# Designing a nanobody against an acyl carrier protein

The acyl carrier protein from Eubacteriales poses a mixed chemical problem: its small, largely helical binding site sets greasy side chains among acidic ones. A binder has to cover nonpolar surface without burying charges that lack partners.

Target sequence: MSQEIEFKNIVAQYSKVKPEEMTGEMRFREDLGFTSLDFMSFLGELEDTFDIELDENEVTKITTLEEALKLLEELQ

Starting nanobody (VHH): QVQLVESGGGLVQAGGSLRLSCAASERTDGIFTMGWFRQAPGKEREFVAAIRRSRDRTDYADSVKGRFTISRDNNKNTISLQMNSLKPEDTAVYYCAAFVIVEDDDGFKVSQHWGQGTQVTVSS

All structures were modelled, and every change in binding was a prediction, not a measurement. Each step edited the nanobody and was compared with the parent, the best design up to that point. Numbering is sequential along each chain and follows no antibody scheme.

## Step 1: Positions 31 and 57

The edits were isoleucine 31 to leucine and arginine 57 to lysine. In CDR1, Ile31 grazed target Met40. In CDR2, Arg57 hydrogen-bonded to the backbone of target Glu47 and Ile52 and paired with Asp51. Predicted affinity decreased, and no reliable pose emerged. Lysine may have been unable to reproduce arginine's spread of hydrogen bonds.

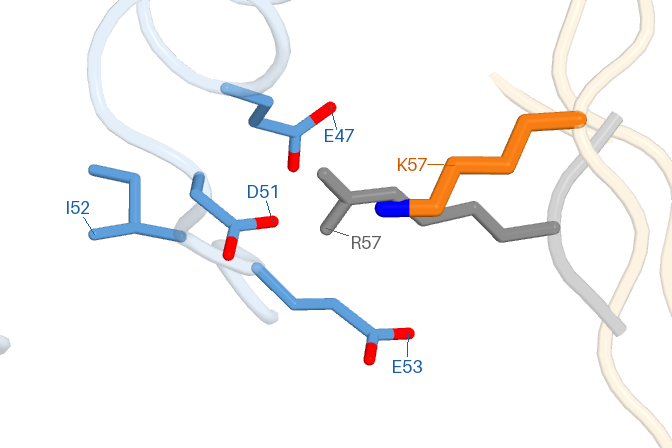
Arginine 57 to lysine near target Glu47, Asp51, Ile52 and Glu53, with the old side chain gray, the new one orange and target residues blue. In every panel, a dashed line is a polar contact in that particular model; the text follows the consensus of the predictions, so the two can differ.

## Step 2: Positions 57 and 106

This step changed arginine 57 to threonine and aspartate 106 to threonine. Arg57 held the bonds just described, while Asp106 in CDR3 skimmed target Glu30 and Thr63. The variant was inferior by the score. Thr57 only rested against target Glu53, and Thr106 stayed peripheral. Losing Arg57's polar bonds probably mattered, although nanobody Arg55 took over one.

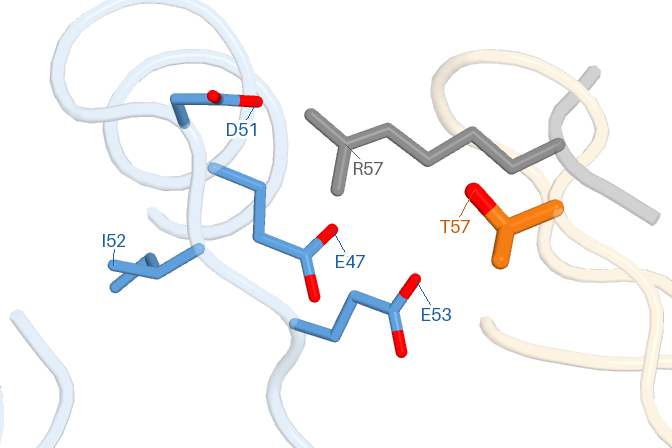
Arginine 57 to threonine beside target Glu47, Asp51, Ile52 and Glu53.

## Step 3: Positions 52 and 108

Arginine 52 to leucine was paired with phenylalanine 108 to asparagine. Arg52 in CDR2 bound target Glu47 and the Leu54 backbone; Phe108 in CDR3 nestled among target Phe28, Arg29, Phe34, Thr35, Ser36 and Phe39. Predicted affinity decreased sharply, leaving no dependable pose. Removing either the salt bridge or the ring from its aromatic pocket could explain this.

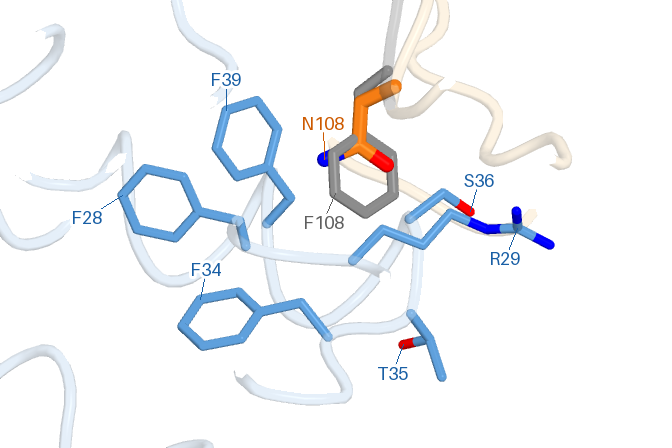
Phenylalanine 108 to asparagine, laid onto the parent's pose, near target Phe28, Phe34 and Phe39.

## Step 4: Position 99

The edit was phenylalanine 99 to tryptophan, at a CDR3 residue lying against target Glu56. Predicted affinity was essentially unchanged, and the parent stayed. Trp99 met the same glutamate, so the larger ring apparently found nothing more to cover.

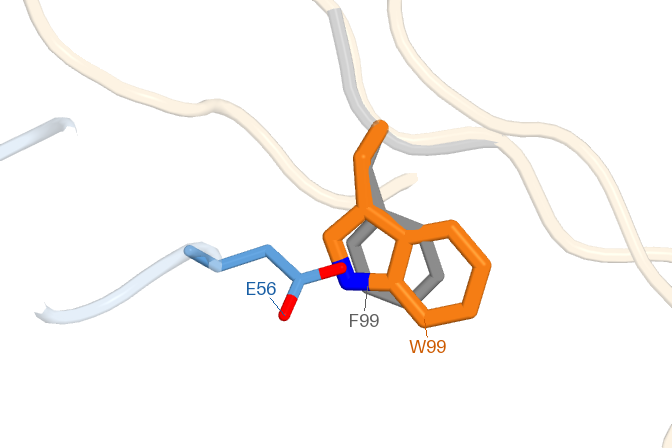
Phenylalanine 99 to tryptophan beside target Glu56.

## Step 5: Positions 104 and 107

CDR3 received aspartate 104 to tyrosine and glycine 107 to arginine. Both old residues brushed target Arg29, and Gly107 also Glu30. Predicted affinity increased, making this the parent. Arg107 hydrogen-bonded to target Thr63, Tyr104 made no lasting contact, and nanobody Asp106 gained a salt bridge with target Arg27. The new bonds or the less negative loop may have helped; neither edit was tried alone.

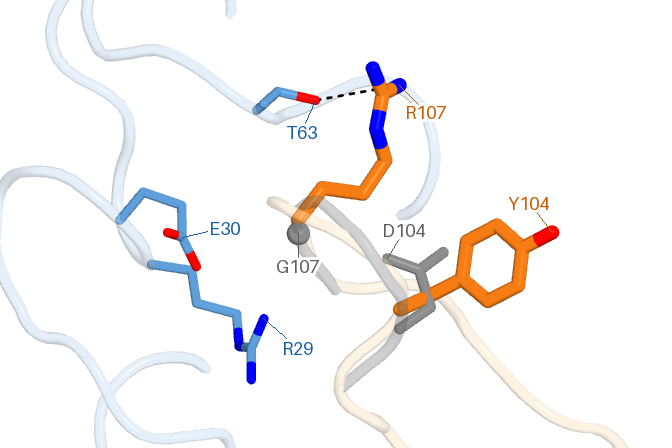
Glycine 107 to arginine and aspartate 104 to tyrosine near target Arg29, Glu30 and Thr63.

## Step 6: Positions 57 and 108

Next came arginine 57 to glycine, at the residue bonding to the target's Glu47 and Ile52 backbone, and phenylalanine 108 to valine, in the aromatic pocket. The design was far inferior by the score and could not be placed confidently. Valine was plausibly too small for the pocket, though glycine also gave up hydrogen bonds.

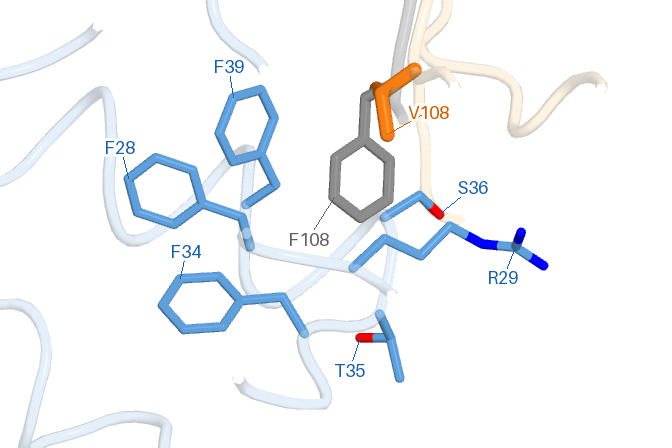
Phenylalanine 108 to valine, laid onto the parent's pose, near target Phe28, Phe34 and Phe39.

## Step 7: Position 110

The sole edit was valine 110 to asparagine, where CDR3 leaned on target Glu56 and Val59. Predicted affinity decreased steeply, and the pose became uncertain. A polar amide presumably suited the nonpolar surface of Val59 poorly.

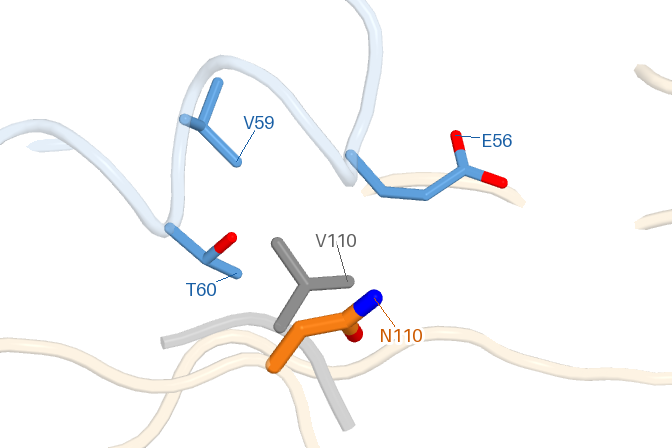
Valine 110 to asparagine near target Glu56, Val59 and Thr60.

## Step 8: Positions 29 and 53

Aspartate 29 to alanine accompanied arginine 53 to tyrosine. Asp29 in CDR1 grazed target Leu37, and Arg53 in CDR2 lay on target Met40. The variant was level with the parent by the score and was not kept. Neither replacement held a stable contact, suggesting that the originals contributed little.

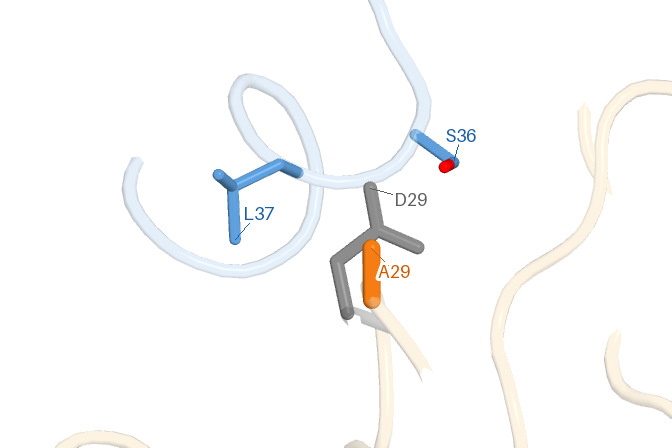
Aspartate 29 to alanine near target Ser36 and Leu37.

## Step 9: Positions 57 and 108

Here arginine 57 to lysine was combined with phenylalanine 108 to leucine, altering the same backbone donor and pocket ring as step 6. A large decrease in predicted affinity followed, without a trustworthy pose. Greasiness alone may not replace a flat ring, but Lys57 could share the blame.

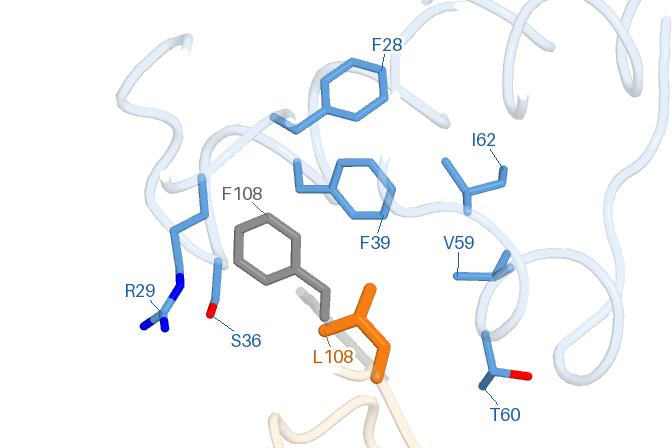
Phenylalanine 108 to leucine near target Phe28, Phe39 and Val59.

## Step 10: Positions 52 and 103

The edits were arginine 52 to glycine and glutamate 103 to aspartate. Arg52 formed a salt bridge with target Glu47, and Glu103 in CDR3 formed one with target Arg29. By the score, the result was greatly inferior, with no settled pose. Glycine removed one charge and aspartate shortened the other's reach, so both bridges may have suffered.

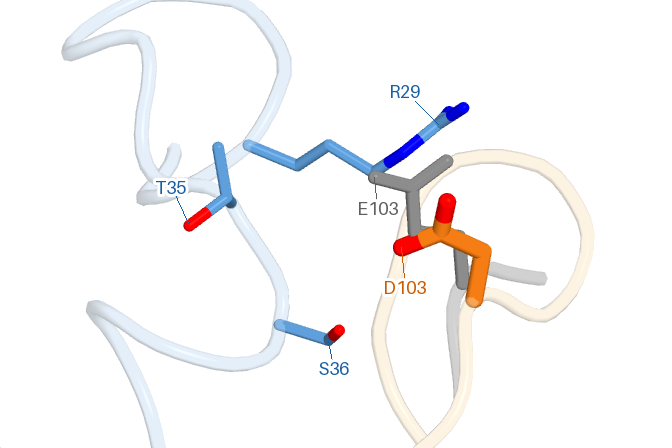
Glutamate 103 to aspartate near target Arg29, Thr35 and Ser36.

## Step 11: Positions 52 and 110

This step made arginine 52 to lysine and valine 110 to isoleucine. Arg52 bound target Glu47 and the Leu54 backbone, while Val110 touched target Glu56 and Val59. The design was superior by the score and became the parent. Both replacements preserved those contacts, and nanobody Ile101 now reached target Val59. Snugger nonpolar packing was a possible cause, though the two edits were not separated.

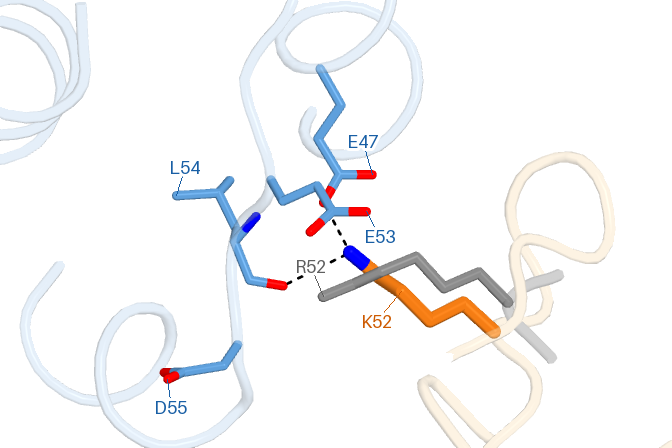
Arginine 52 to lysine near target Glu47, Glu53, Leu54 and Asp55.

## Step 12: Position 54

The edit was serine 54 to histidine, at a CDR2 residue only just reaching target Gly44 and Glu47. Predicted affinity increased, and His54 was carried forward. It lay against target Gly44, Glu47 and Asp48, hydrogen-bonding to the Gly44 backbone and to Asp48. Its polar ring probably filled the space that glycine left on the helix.

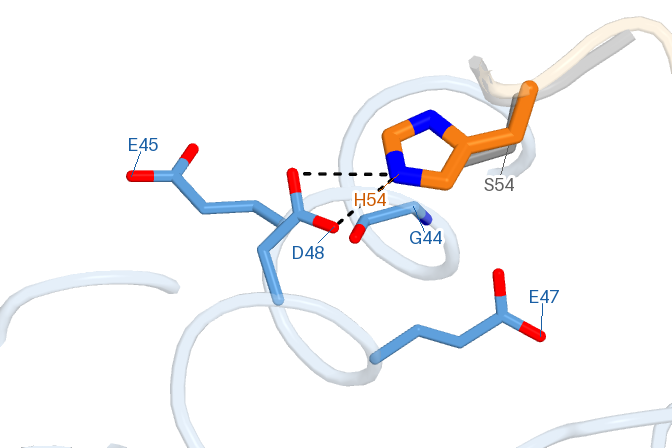
Serine 54 to histidine beside target Gly44, Glu45, Glu47 and Asp48.

## Step 13: Positions 32 and 108

Phenylalanine 32 to tyrosine came with phenylalanine 108 to tyrosine. Phe32 in CDR1 covered target Met40, Leu54, Asp55, Glu56 and Val59; Phe108 filled the aromatic pocket. Predicted affinity decreased greatly. Tyr32 shifted toward target Leu43, and Tyr108 bonded to the target's Phe34 backbone but lost packing, including against Phe28. One or both snug sites seemingly accommodated a hydroxyl badly.

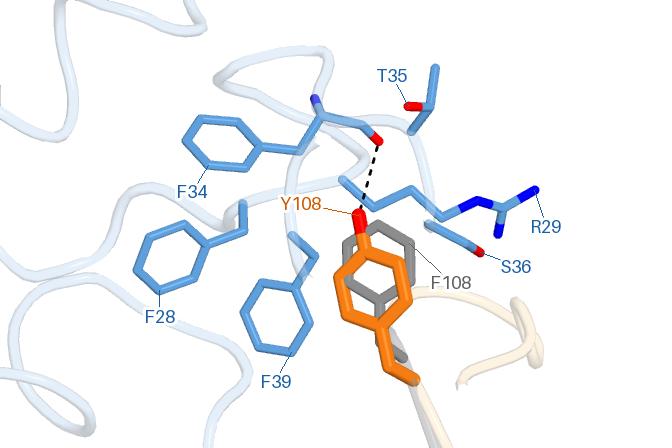
Phenylalanine 108 to tyrosine among target Phe28, Phe34 and Phe39.

## Step 14: Position 109

The edit, lysine 109 to glutamate, involved a CDR3 residue with no persistent target contact. Predicted affinity held steady, and the parent remained. Glu109 merely skimmed target Thr60, probably staying too exposed for the charge reversal to matter.

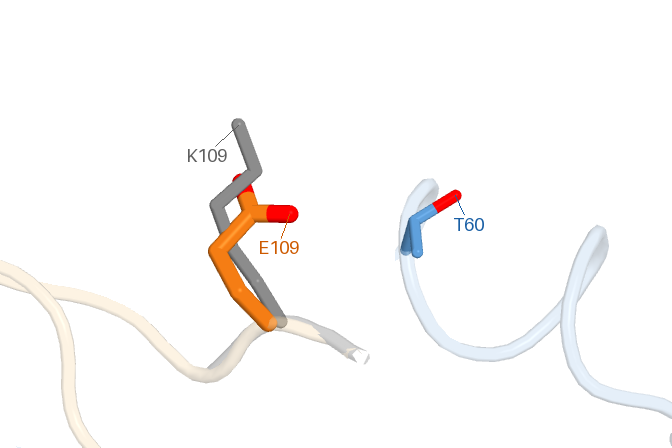
Lysine 109 to glutamate near target Thr60.

## Step 15: Positions 30 and 101

Glycine 30 to leucine was joined by isoleucine 101 to leucine. Gly30 in CDR1 brushed target Leu37 and Met40; Ile101 sat against target Ser36, Phe39, Met40 and Val59. The pair was comparable to the parent by the score and was set aside. Leu30 reached target Ser36 and Leu37 while Leu101 lost Val59, possibly an even trade.

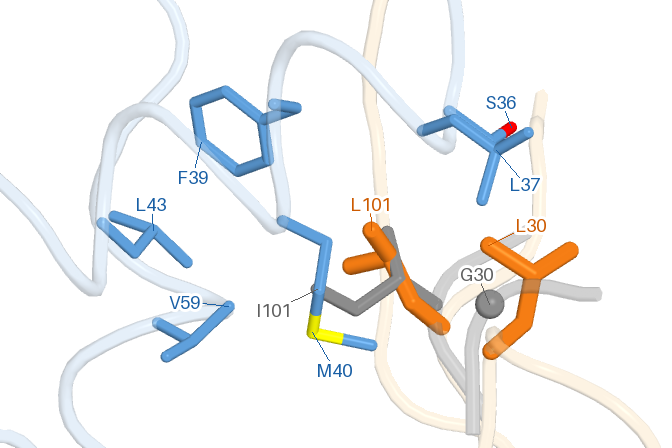
Isoleucine 101 to leucine and glycine 30 to leucine near target Leu37, Phe39, Met40 and Val59.

## Step 16: Positions 33 and 99

The edits were threonine 33 to serine, at a CDR1 residue without stable target contact, and phenylalanine 99 to tyrosine, against target Glu56. Predicted affinity hardly moved, and neither was retained. Ser33 grazed that glutamate and Tyr99 kept its packing, suggesting again that position 99 accepted different aromatic rings.

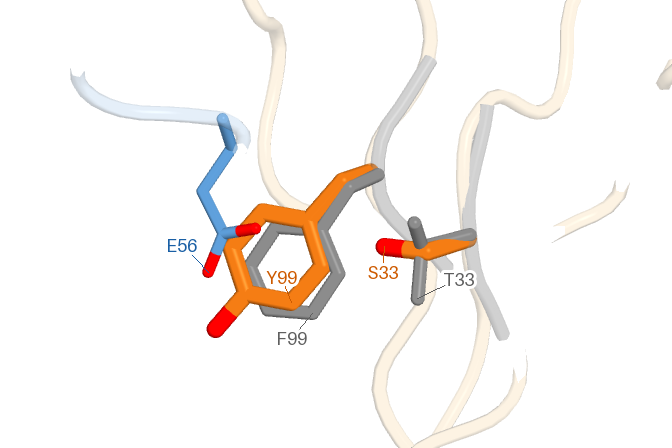
Phenylalanine 99 to tyrosine and threonine 33 to serine beside target Glu56.

## Step 17: Position 30

Glycine 30 to leucine was tried alone, at the light contact with target Leu37 and Met40. Predicted affinity was about the same, so the parent stood. Leu30 again met target Ser36 and Leu37, while nanobody Ile101 lost Ser36 and Val59. Comparison with step 15 suggested that Leu101 had also been roughly neutral.

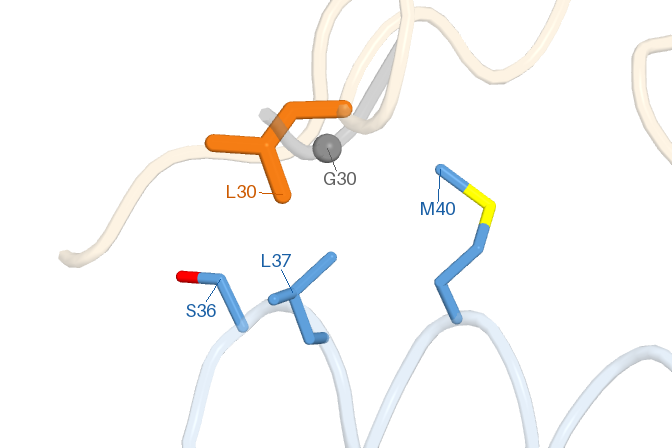
Glycine 30 to leucine near target Ser36, Leu37 and Met40.

## Step 18: Positions 55 and 107

This step changed arginine 55 to glycine and arginine 107 to glycine. Arg55 formed a salt bridge with target Asp48, and Arg107 rested on target Thr63. The variant was inferior by the score. Both contacts vanished, and losing two positive charges likely hurt against this acidic target.

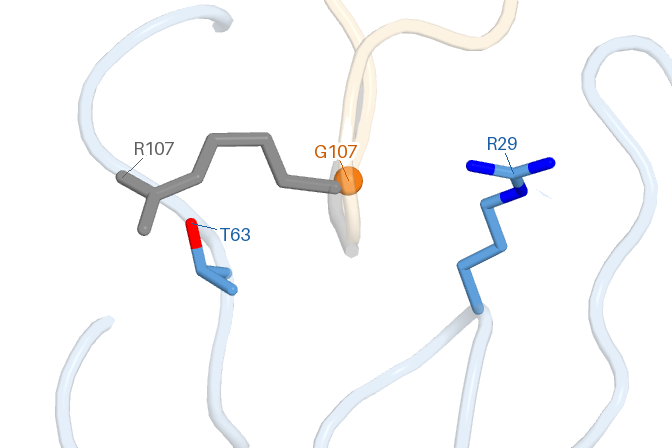
Arginine 107 to glycine near target Arg29 and Thr63.

## Step 19: Positions 54 and 55

Histidine 54 to serine was combined with arginine 55 to glycine. Both old residues engaged target Asp48, and His54 also Gly44 and Glu47. Predicted affinity decreased. Neither replacement kept a steady contact, consistent with the benefit of histidine in step 12, though Arg55's share remained unknown.

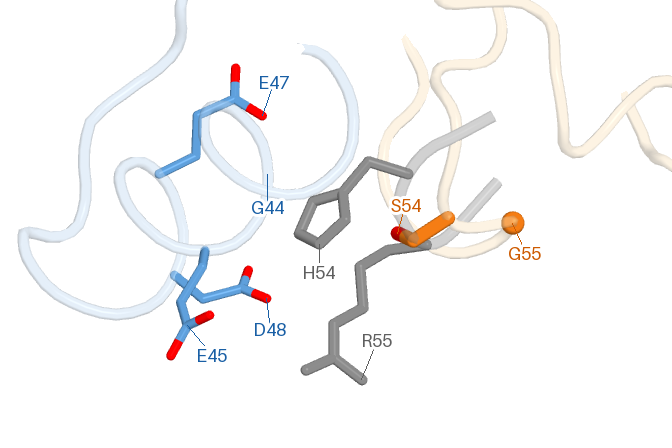
Histidine 54 to serine and arginine 55 to glycine near target Gly44, Glu47 and Asp48.

## The final design

The best design came from step 12 and carried Lys52, His54, Tyr104, Arg107 and Ile110. It was far superior to the start by the score, with a confidently modelled interface.

Final sequence: QVQLVESGGGLVQAGGSLRLSCAASERTDGIFTMGWFRQAPGKEREFVAAIKRHRDRTDYADSVKGRFTISRDNNKNTISLQMNSLKPEDTAVYYCAAFVIVEYDDRFKISQHWGQGTQVTVSS

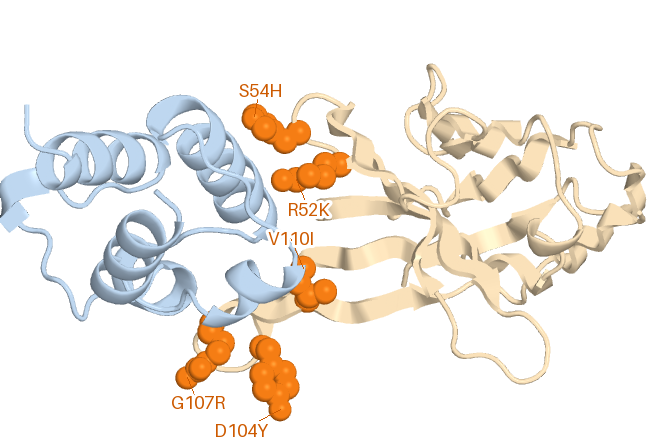
The final complex, with the target pale blue, the nanobody pale orange and side chains differing from the start as orange spheres.

## What this target wants

The predictions favored a nonpolar core: nanobody Phe108 among target Phe28, Phe34 and Phe39, Phe32 over target Met40 and Leu54, isoleucine or leucine at 101, and an aliphatic residue at 110 against target Val59.

Around it, they favored complementary polar groups. Nanobody Lys52, His54, Arg55 and Arg57 faced the acidic stretch from target Glu47 to Glu53, while Glu103 and Asp106 paired with target Arg29 and Arg27, and Arg107 reached target Thr63. Among these, only His54 was isolated as a gain.

The clearest thing to avoid was asparagine at 110. Designs that replaced Phe108 or Arg57, or removed the charge at 52 or 55, also lost predicted affinity, though always alongside another edit. Extra bulk at 30 or 99 and charge reversal at 109 brought no predicted benefit.